Antibody Fv variants against a Paenibacillaceae L7Ae family protein

The target was a ribosomal protein L7Ae family member from Paenibacillaceae. Its site comprised a strand, the neighboring loops and helices, and a stretch near the C-terminus.

Target sequence: MVTGDEIVLKAIRSSEAKLVILAGDASDNTLKKFRDKCGSYKIPLVIGFDRESLGTSVGKPERVVLAVTDQGFAEMISKKMETMSEVEYIE

Starting heavy and light variable domains: VH: QVQLVQSGGEVKKPGASVKVSCKASGYGSSIPEVSWVRQAPGQGLEWMGWIFSRESSTKYAQKVQGRVSMTIDTHTSTANMELRSLRSDDTAVYYCAKFLEIIYGDVSLMIITVWGQGTTVTVSS VL: DVVMTQSPLSLPVTLGQPASISCRSSQSLLYENGLIVLSWFQQRPGQSPRRLIYKGSNRVSGVPDRFSGSGSGTDFTLKISRVEAEDVGVYYCMQELLSPPTFGGGTKVEIK

Predicted structure:
Amino acid sequence: MVTGDEIVLKAIRSSEAKLVILAGDASDNTLKKFRDKCGSYKIPLVIGFDRESLGTSVGKPERVVLAVTDQGFAEMISKKMETMSEVEYIE
Amino acid sequence: QVQLVQSGGEVKKPGASVKVSCKASGYGSSIPEVSWVRQAPGQGLEWMGWIFSRESSTKYAQKVQGRVSMTIDTHTSTANMELRSLRSDDTAVYYCAKFLEIIYGDVSLMIITVWGQGTTVTVSS
Amino acid sequence: DVVMTQSPLSLPVTLGQPASISCRSSQSLLYENGLIVLSWFQQRPGQSPRRLIYKGSNRVSGVPDRFSGSGSGTDFTLKISRVEAEDVGVYYCMQELLSPPTFGGGTKVEIK
Repeated sequence: MVTGDEIVLKAIRSSEAKLVILAGDASDNTLKKFRDKCGSYKIPLVIGFDRESLGTSVGKPERVVLAVTDQGFAEMISKKMETMSEVEYIE
Repeated sequence: QVQLVQSGGEVKKPGASVKVSCKASGYGSSIPEVSWVRQAPGQGLEWMGWIFSRESSTKYAQKVQGRVSMTIDTHTSTANMELRSLRSDDTAVYYCAKFLEIIYGDVSLMIITVWGQGTTVTVSS
Repeated sequence: DVVMTQSPLSLPVTLGQPASISCRSSQSLLYENGLIVLSWFQQRPGQSPRRLIYKGSNRVSGVPDRFSGSGSGTDFTLKISRVEAEDVGVYYCMQELLSPPTFGGGTKVEIK
């Protein structure tokens, strides 16, 4: 995984990013930027969670955006998110 | 682990307003986005609208446009939905829900991850 | 808005027998790469709805394999191969392809 606006944007443009995860509490400008870039480069984009939760996943206090660069891992995460249920989320 | 706890049921007269609150609790309880769905007695679910934490990002269903306001207070982790000029056909259970948005090109999926317990609003004369 | 039409509205079923619920959309729910943007929800009595099926036919983790979704385009089906007492409730289809997301009117499954 890579993180940080410029690093993730570079990974999107180089097609190294296979999935981008963006915190739901990101600014409108950030949401628009990554929505547009992921759309243009046909990279799947997940918007949700919050910056504290994303930061925790990478050992930081807060992070607004992450990119998954491994295709197999990206597919596994996407499938997991698409199958989330209220019961599984609570756990 | 997040739970959504909604305000208690209310009985209102036609023409009044109702405000339903939805508080996120548990660790990591920010609520950057909420969707509102209602269910009239004996009827199906009806989407009312959604809001992202940035206040400029609201969208309301056409049937309630002009009568509904949705807000999120990030300091208290509380979403609010206010429905004004109540009618008897606004009698329903109102749900708040958190969601993930998954975008594939021009298509958005809204994956609802947590539902509130529901708030019964009864509008009777 | 996309209109979602379910049938039947009420479905009394004998325990252990199959149940089939139909959903029709007013517009195709098929997107690029064969993506079908149709979900099925179950709402047990007194509970909030929960997702059972996404993308037309995929079961959510923890959903029993007696539930299956099928269909394409505008016609979709949820099947329960052997109805159990815990399957009592109302089932809804939902489309997420076109804004706003819209739900079917529901099918109440009950035990005879």

Residues are numbered sequentially along each chain, without an antibody numbering scheme. All structures and outcomes here came from computational prediction, and none from experiment.

In the starting model, heavy CDR-H3 lay along target L45 to I47 and reached target F49, M81 and M84. Heavy CDR-H1 and CDR-H2 faced target G24 to D28, while the light chain met target E82 and T83. Each variant was built on the running best and compared with it.

Light S61→Y, in CDR-L2, made predicted binding weaker. The serine had grazed target T83 and E88, whereas the tyrosine found no lasting partner, and heavy I103 lost its packing on target I47. The ring apparently added bulk without a surface to rest on.

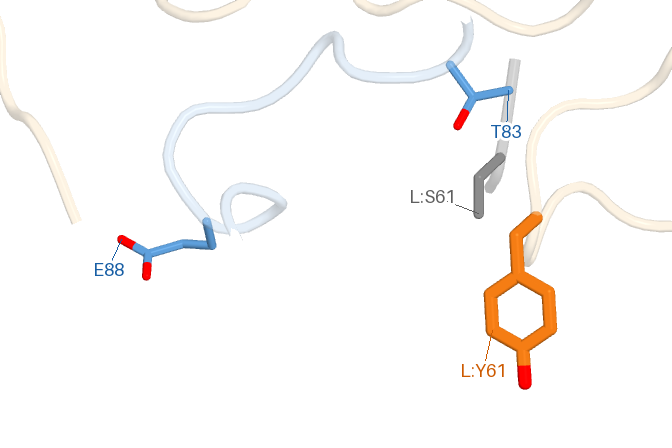
Light S61→Y near target T83 and E88, with the old side chain gray, the new one orange and target residues blue. Throughout, dashed lines are the polar contacts of just the one model drawn; a bond that most other predictions lack is treated as absent in the text.

Heavy L100→A, in CDR-H3, gave a large predicted loss. The leucine had rested against target F49, M81 and M84, and with alanine the complex could not be modelled reliably. A methyl group was probably too short to fill this hydrophobic patch.

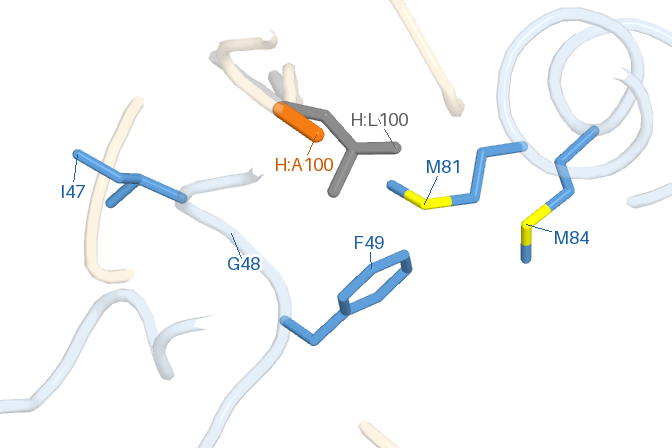
Heavy L100→A beside target I47, G48, F49, M81 and M84.

Heavy L100→P was strongly disfavored by the calculation. Again no dependable binding arrangement emerged. Proline is nonpolar but lacks leucine's reach and constrains the backbone, so both replacements suggested a need for a sizeable hydrophobic side chain here.

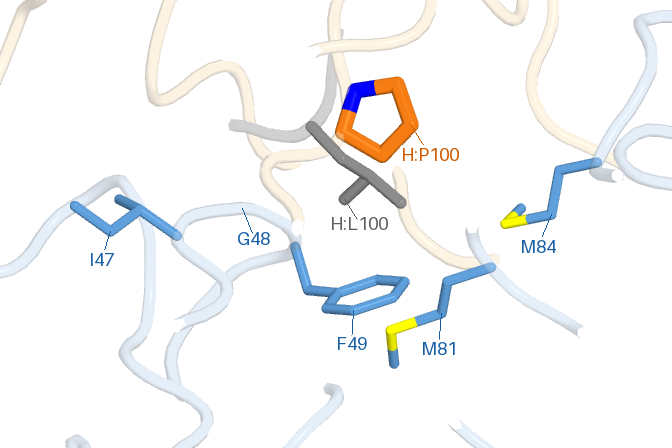
Heavy L100→P, laid onto the earlier pose, with target F49, M81 and M84.

Heavy E101→L, also in CDR-H3, was predicted to be about neutral and was not kept. It traded a salt bridge with target R35 for packing on target I47, preserving the backbone hydrogen bond to I47. Heavy S30 and I103 lost contact with target D50 and I47, respectively. The salt bridge thus appeared replaceable, perhaps because the new packing compensated.

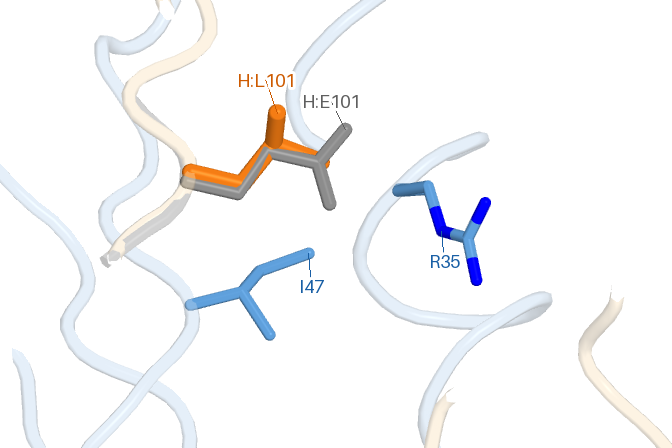
Heavy E101→L with target R35 and I47.

With heavy P32→G, E33→D and T113→S together, predicted affinity fell sharply. In CDR-H1, P32 had packed on target G24 and D25, and E33 had skimmed target G24, G48 and F49. In CDR-H3, T113 had lain against target M84 and Y89. All three residues became smaller and no reliable complex was obtained, but the loss could not be assigned to any one.

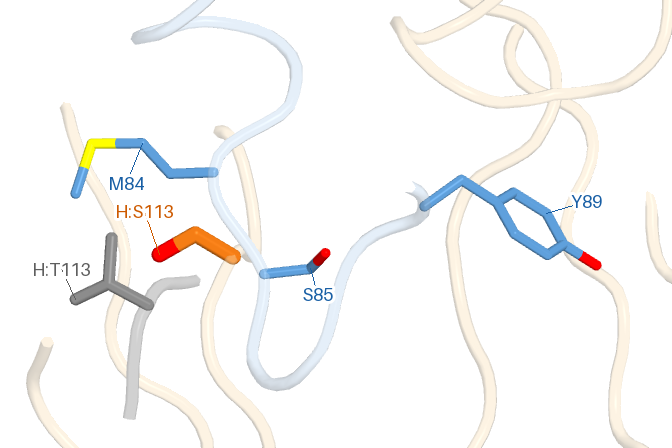
Heavy T113→S with target M84, S85 and Y89.

Heavy G28→L, in CDR-H1, was predicted to be deleterious. The glycine had been in marginal contact with target D50, and the leucine packed on target S53 instead. That added contact did not explain the loss, although the loop may have relied on glycine's backbone freedom.

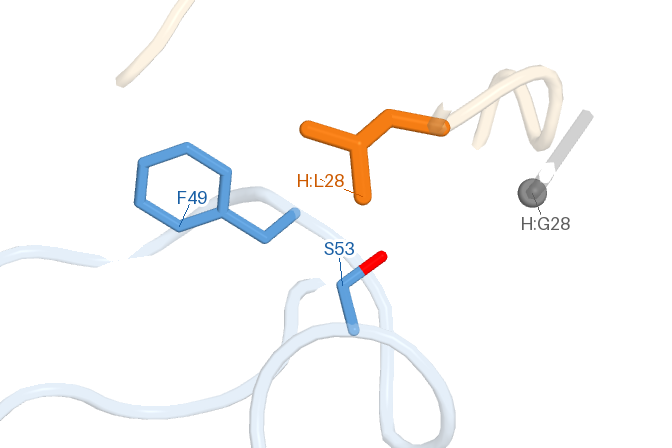
Heavy G28→L near target F49 and S53.

Combining heavy R54→M with light Y54→E and R59→Y made predicted binding much weaker. The binder shifted, and light Y54's packing on target E82 and T83 gave way to faint glutamate contacts with target M84 and E86. Heavy M54 only brushed target D28, and light position 59 moved from the edge of target T83 to that of M76. The salt bridge from light K55 to target E82 also disappeared, as did packing by light V60 and heavy I103. Placing an acid near acidic target residues was a plausible cause, though it was not tested alone.

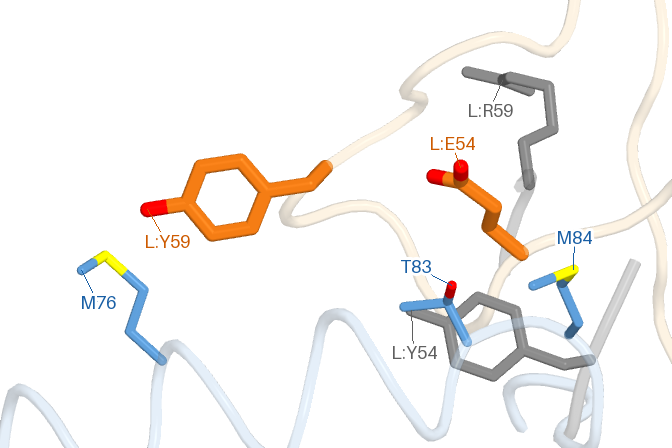
Light Y54→E and R59→Y with target M76, T83 and M84, the old binder laid onto the new pose.

Heavy P32→T, E101→L and Y104→F jointly produced a large predicted loss. No trustworthy complex remained to inspect. The replacements removed the proline that had packed on target G24 and D25, the charge paired with target R35, and the CDR-H3 hydroxyl that had hydrogen-bonded to target E82. Since E101→L alone had been neutral, the other replacements or the combination were probably responsible.

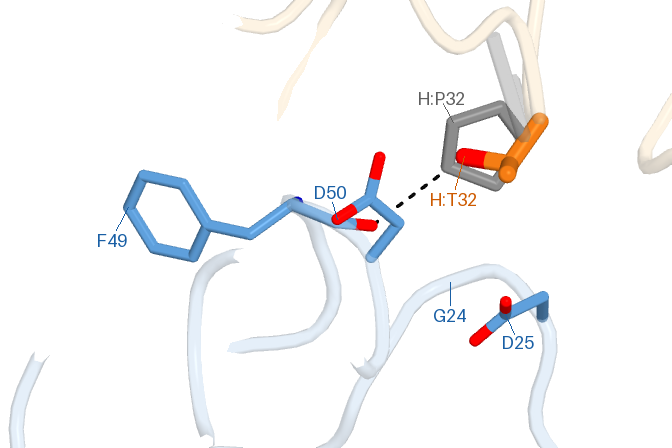
Heavy P32→T with target G24, D25, F49 and D50.

Heavy S57→K, in CDR-H2, left predicted affinity about level and was not adopted. The serine's hydrogen bond to target D28 vanished, and the lysine formed no persistent contact despite its complementary charge. Light V60 also left target T83. Neither interaction seemed essential.

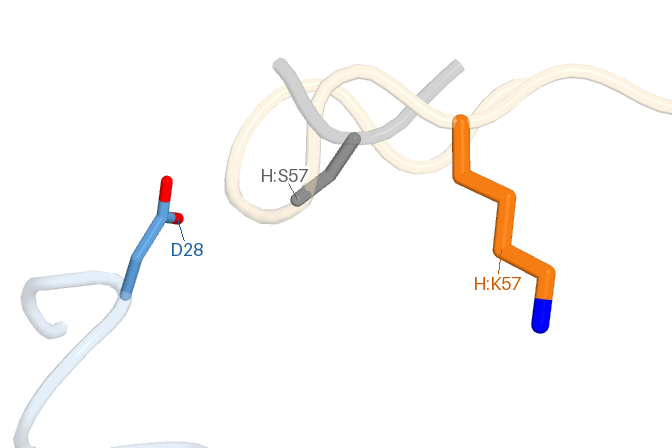
Heavy S57→K near target D28.

Heavy R54→G, in the same loop, made predicted binding much stronger and became the running best. The arginine had only skirted target A26, S27 and D28. The glycine formed a backbone-to-backbone hydrogen bond with target D28, and the backbone of heavy S56 gained a bond to that residue too. Removing the long side chain probably let the loop settle closer, outweighing lost packing by heavy S30, heavy I103 and light V60.

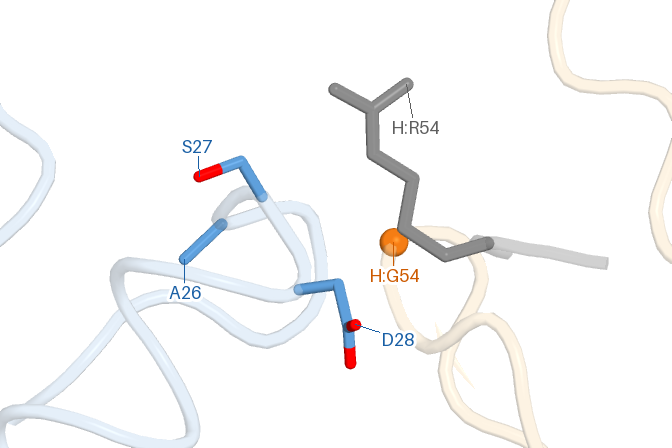
Heavy R54→G with target A26, S27 and D28.

The calculation was roughly indifferent to heavy I111→V in CDR-H3, so isoleucine stayed. It had lightly touched target M81, E82 and M84, while valine packed on target E82. Either branched hydrophobic residue seemed to fit.

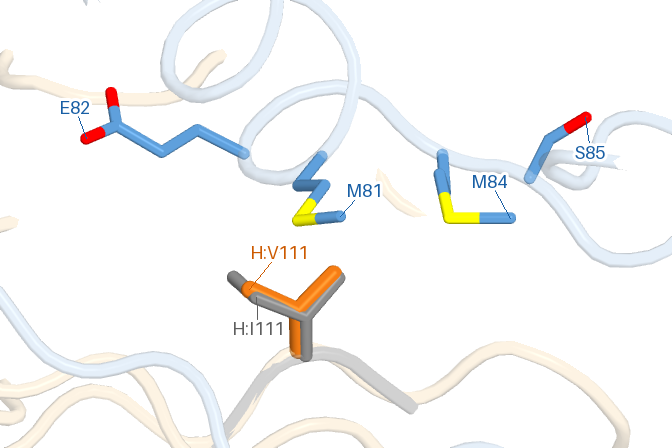
Heavy I111→V with target M81, E82, M84 and S85.

Predicted affinity fell with heavy G54→P. Proline packed on target L31, but the hydrogen bonds from heavy positions 54 and 56 to target D28 were lost. Proline has no backbone NH and little flexibility, which supported the inference that glycine helped by allowing close backbone contact.

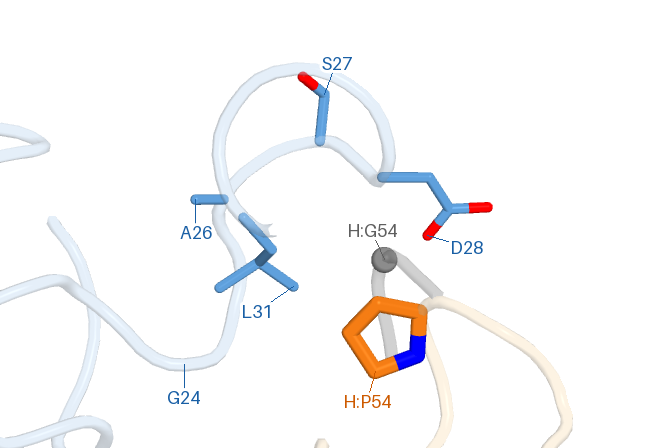
Heavy G54→P with target A26, S27, D28 and L31.

Heavy P32→N brought a predicted gain and joined G54 in the running best. The asparagine kept the packing on target D25 but not on G24, so the contacts offered little explanation. Releasing proline's constraint on CDR-H1, or setting a polar group beside the acidic loop, may have helped.

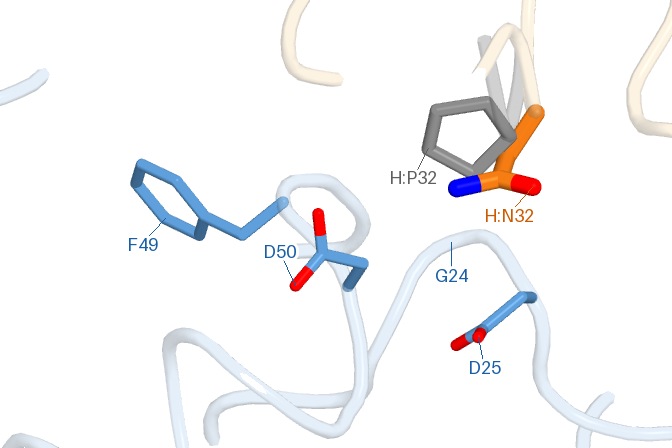
Heavy P32→N with target G24, D25, F49 and D50.

Heavy I102→P, in CDR-H3, was predicted to be highly deleterious. The isoleucine had nestled against target V46, M81 and E82, and the variant yielded no credible docked structure. Proline probably both reduced this packing and distorted the segment where heavy E101 and I103 paired with the target strand.

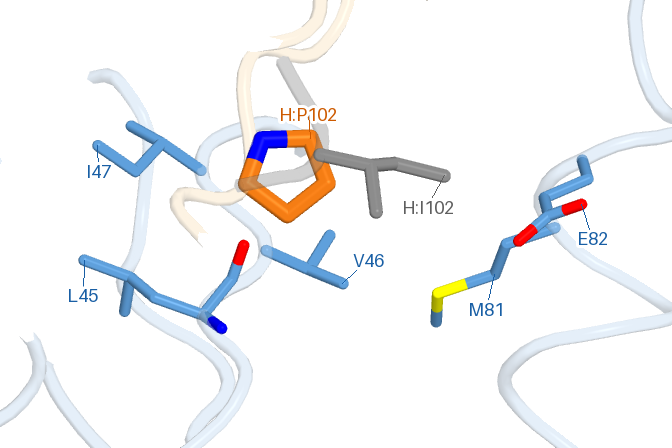
Heavy I102→P, laid onto the earlier pose, with target L45, V46, I47, M81 and E82.

Heavy F52→N, in CDR-H2, lowered predicted affinity greatly. The phenyl ring had covered target G24 and I47, whereas asparagine merely grazed target L31 and R35. New packing of heavy S30 on target D50 and light K55 on target E82 did not compensate. A small polar group was probably a poor cover for this nonpolar surface.

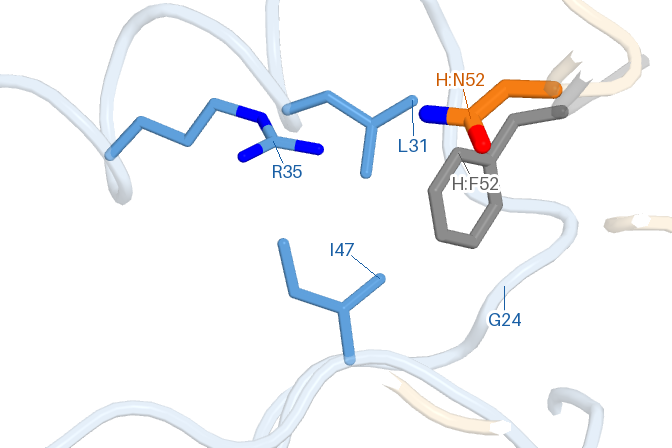
Heavy F52→N with target G24, L31, R35 and I47.

Heavy E33→Q was disfavored by the calculation. The glutamate had scarcely reached target F49, while glutamine packed on target I47 and hydrogen-bonded to the backbone of target I47 and G48. Light K55 also gained packing on target E82. These contacts did not account for the outcome, and showed that a fuller interface need not be a favored one.

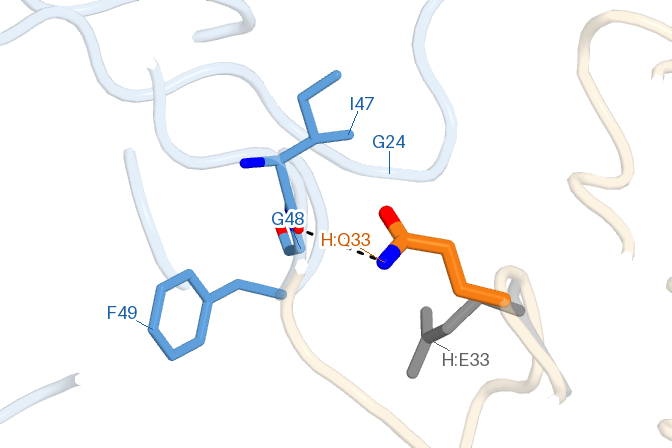
Heavy E33→Q with target G24, I47, G48 and F49.

Heavy Y27→S and N32→F together with light V60→D gave stronger predicted binding, and all three were kept. Heavy position 27 had no stable target contact before or after. Heavy F32 extended the packing from target D25 to D50, and light D60, in CDR-L2, loosely bordered target E82, T83, S85 and V87. Elsewhere, heavy L100 gained packing on target M84, light framework R50 packed on target V87, and light R51 hydrogen-bonded to the backbone of target E82. The broader coverage may have helped, but no single replacement could be credited.

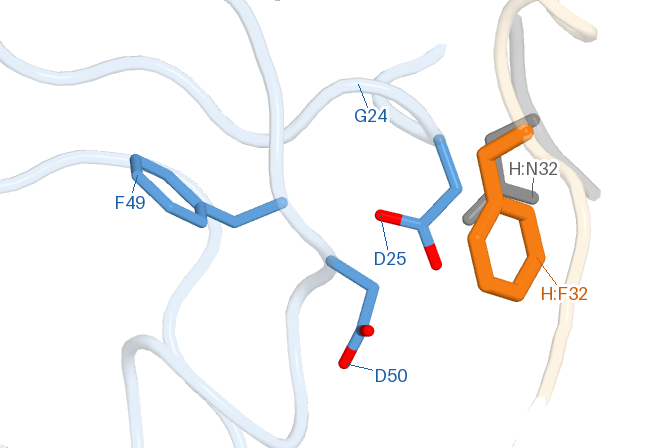
Heavy N32→F with target G24, D25, F49 and D50.

That variant was the overall best, with a confidently modelled interface and much stronger predicted binding than the start. It carried heavy Y27→S, P32→F and R54→G and light V60→D.

Final sequences: VH: QVQLVQSGGEVKKPGASVKVSCKASGSGSSIFEVSWVRQAPGQGLEWMGWIFSGESSTKYAQKVQGRVSMTIDTHTSTANMELRSLRSDDTAVYYCAKFLEIIYGDVSLMIITVWGQGTTVTVSS VL: DVVMTQSPLSLPVTLGQPASISCRSSQSLLYENGLIVLSWFQQRPGQSPRRLIYKGSNRDSGVPDRFSGSGSGTDFTLKISRVEAEDVGVYYCMQELLSPPTFGGGTKVEIK

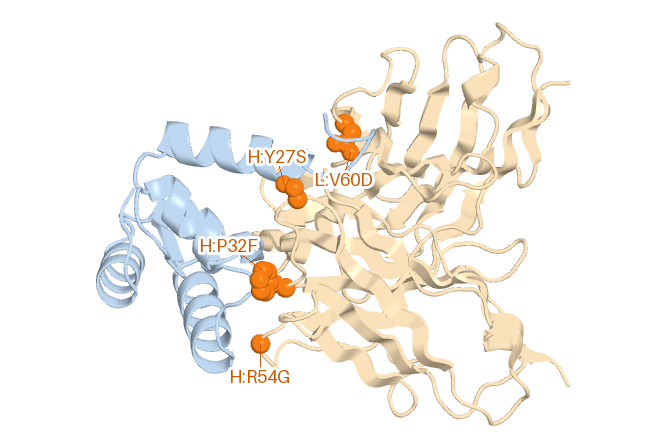
The final complex, with the target pale blue, the binder pale orange and side chains differing from the start as orange spheres.

The predictions favored a hydrophobic center, with heavy L100 on target F49, M81 and M84, heavy I102 on target V46 and M81, and heavy F52 on target I47. Heavy E101 and I103 supplied backbone pairing with target I47 and L45, and position 101 accepted leucine as well as glutamate. Glycine was preferred at heavy 54, with heavy S56 bonding to target D28. At heavy 32, asparagine was favored over proline, and phenylalanine worked within a combination. Heavy Y104 and light R51, Y54 and K55 surrounded target E82 and T83 in the best model, though none was tested alone.

The calculation argued against proline at heavy 54, 100 or 102, against shrinking heavy L100, and against a small polar residue at heavy 52. It also disfavored added bulk at heavy 28 or light 61, and glutamine in place of heavy E33.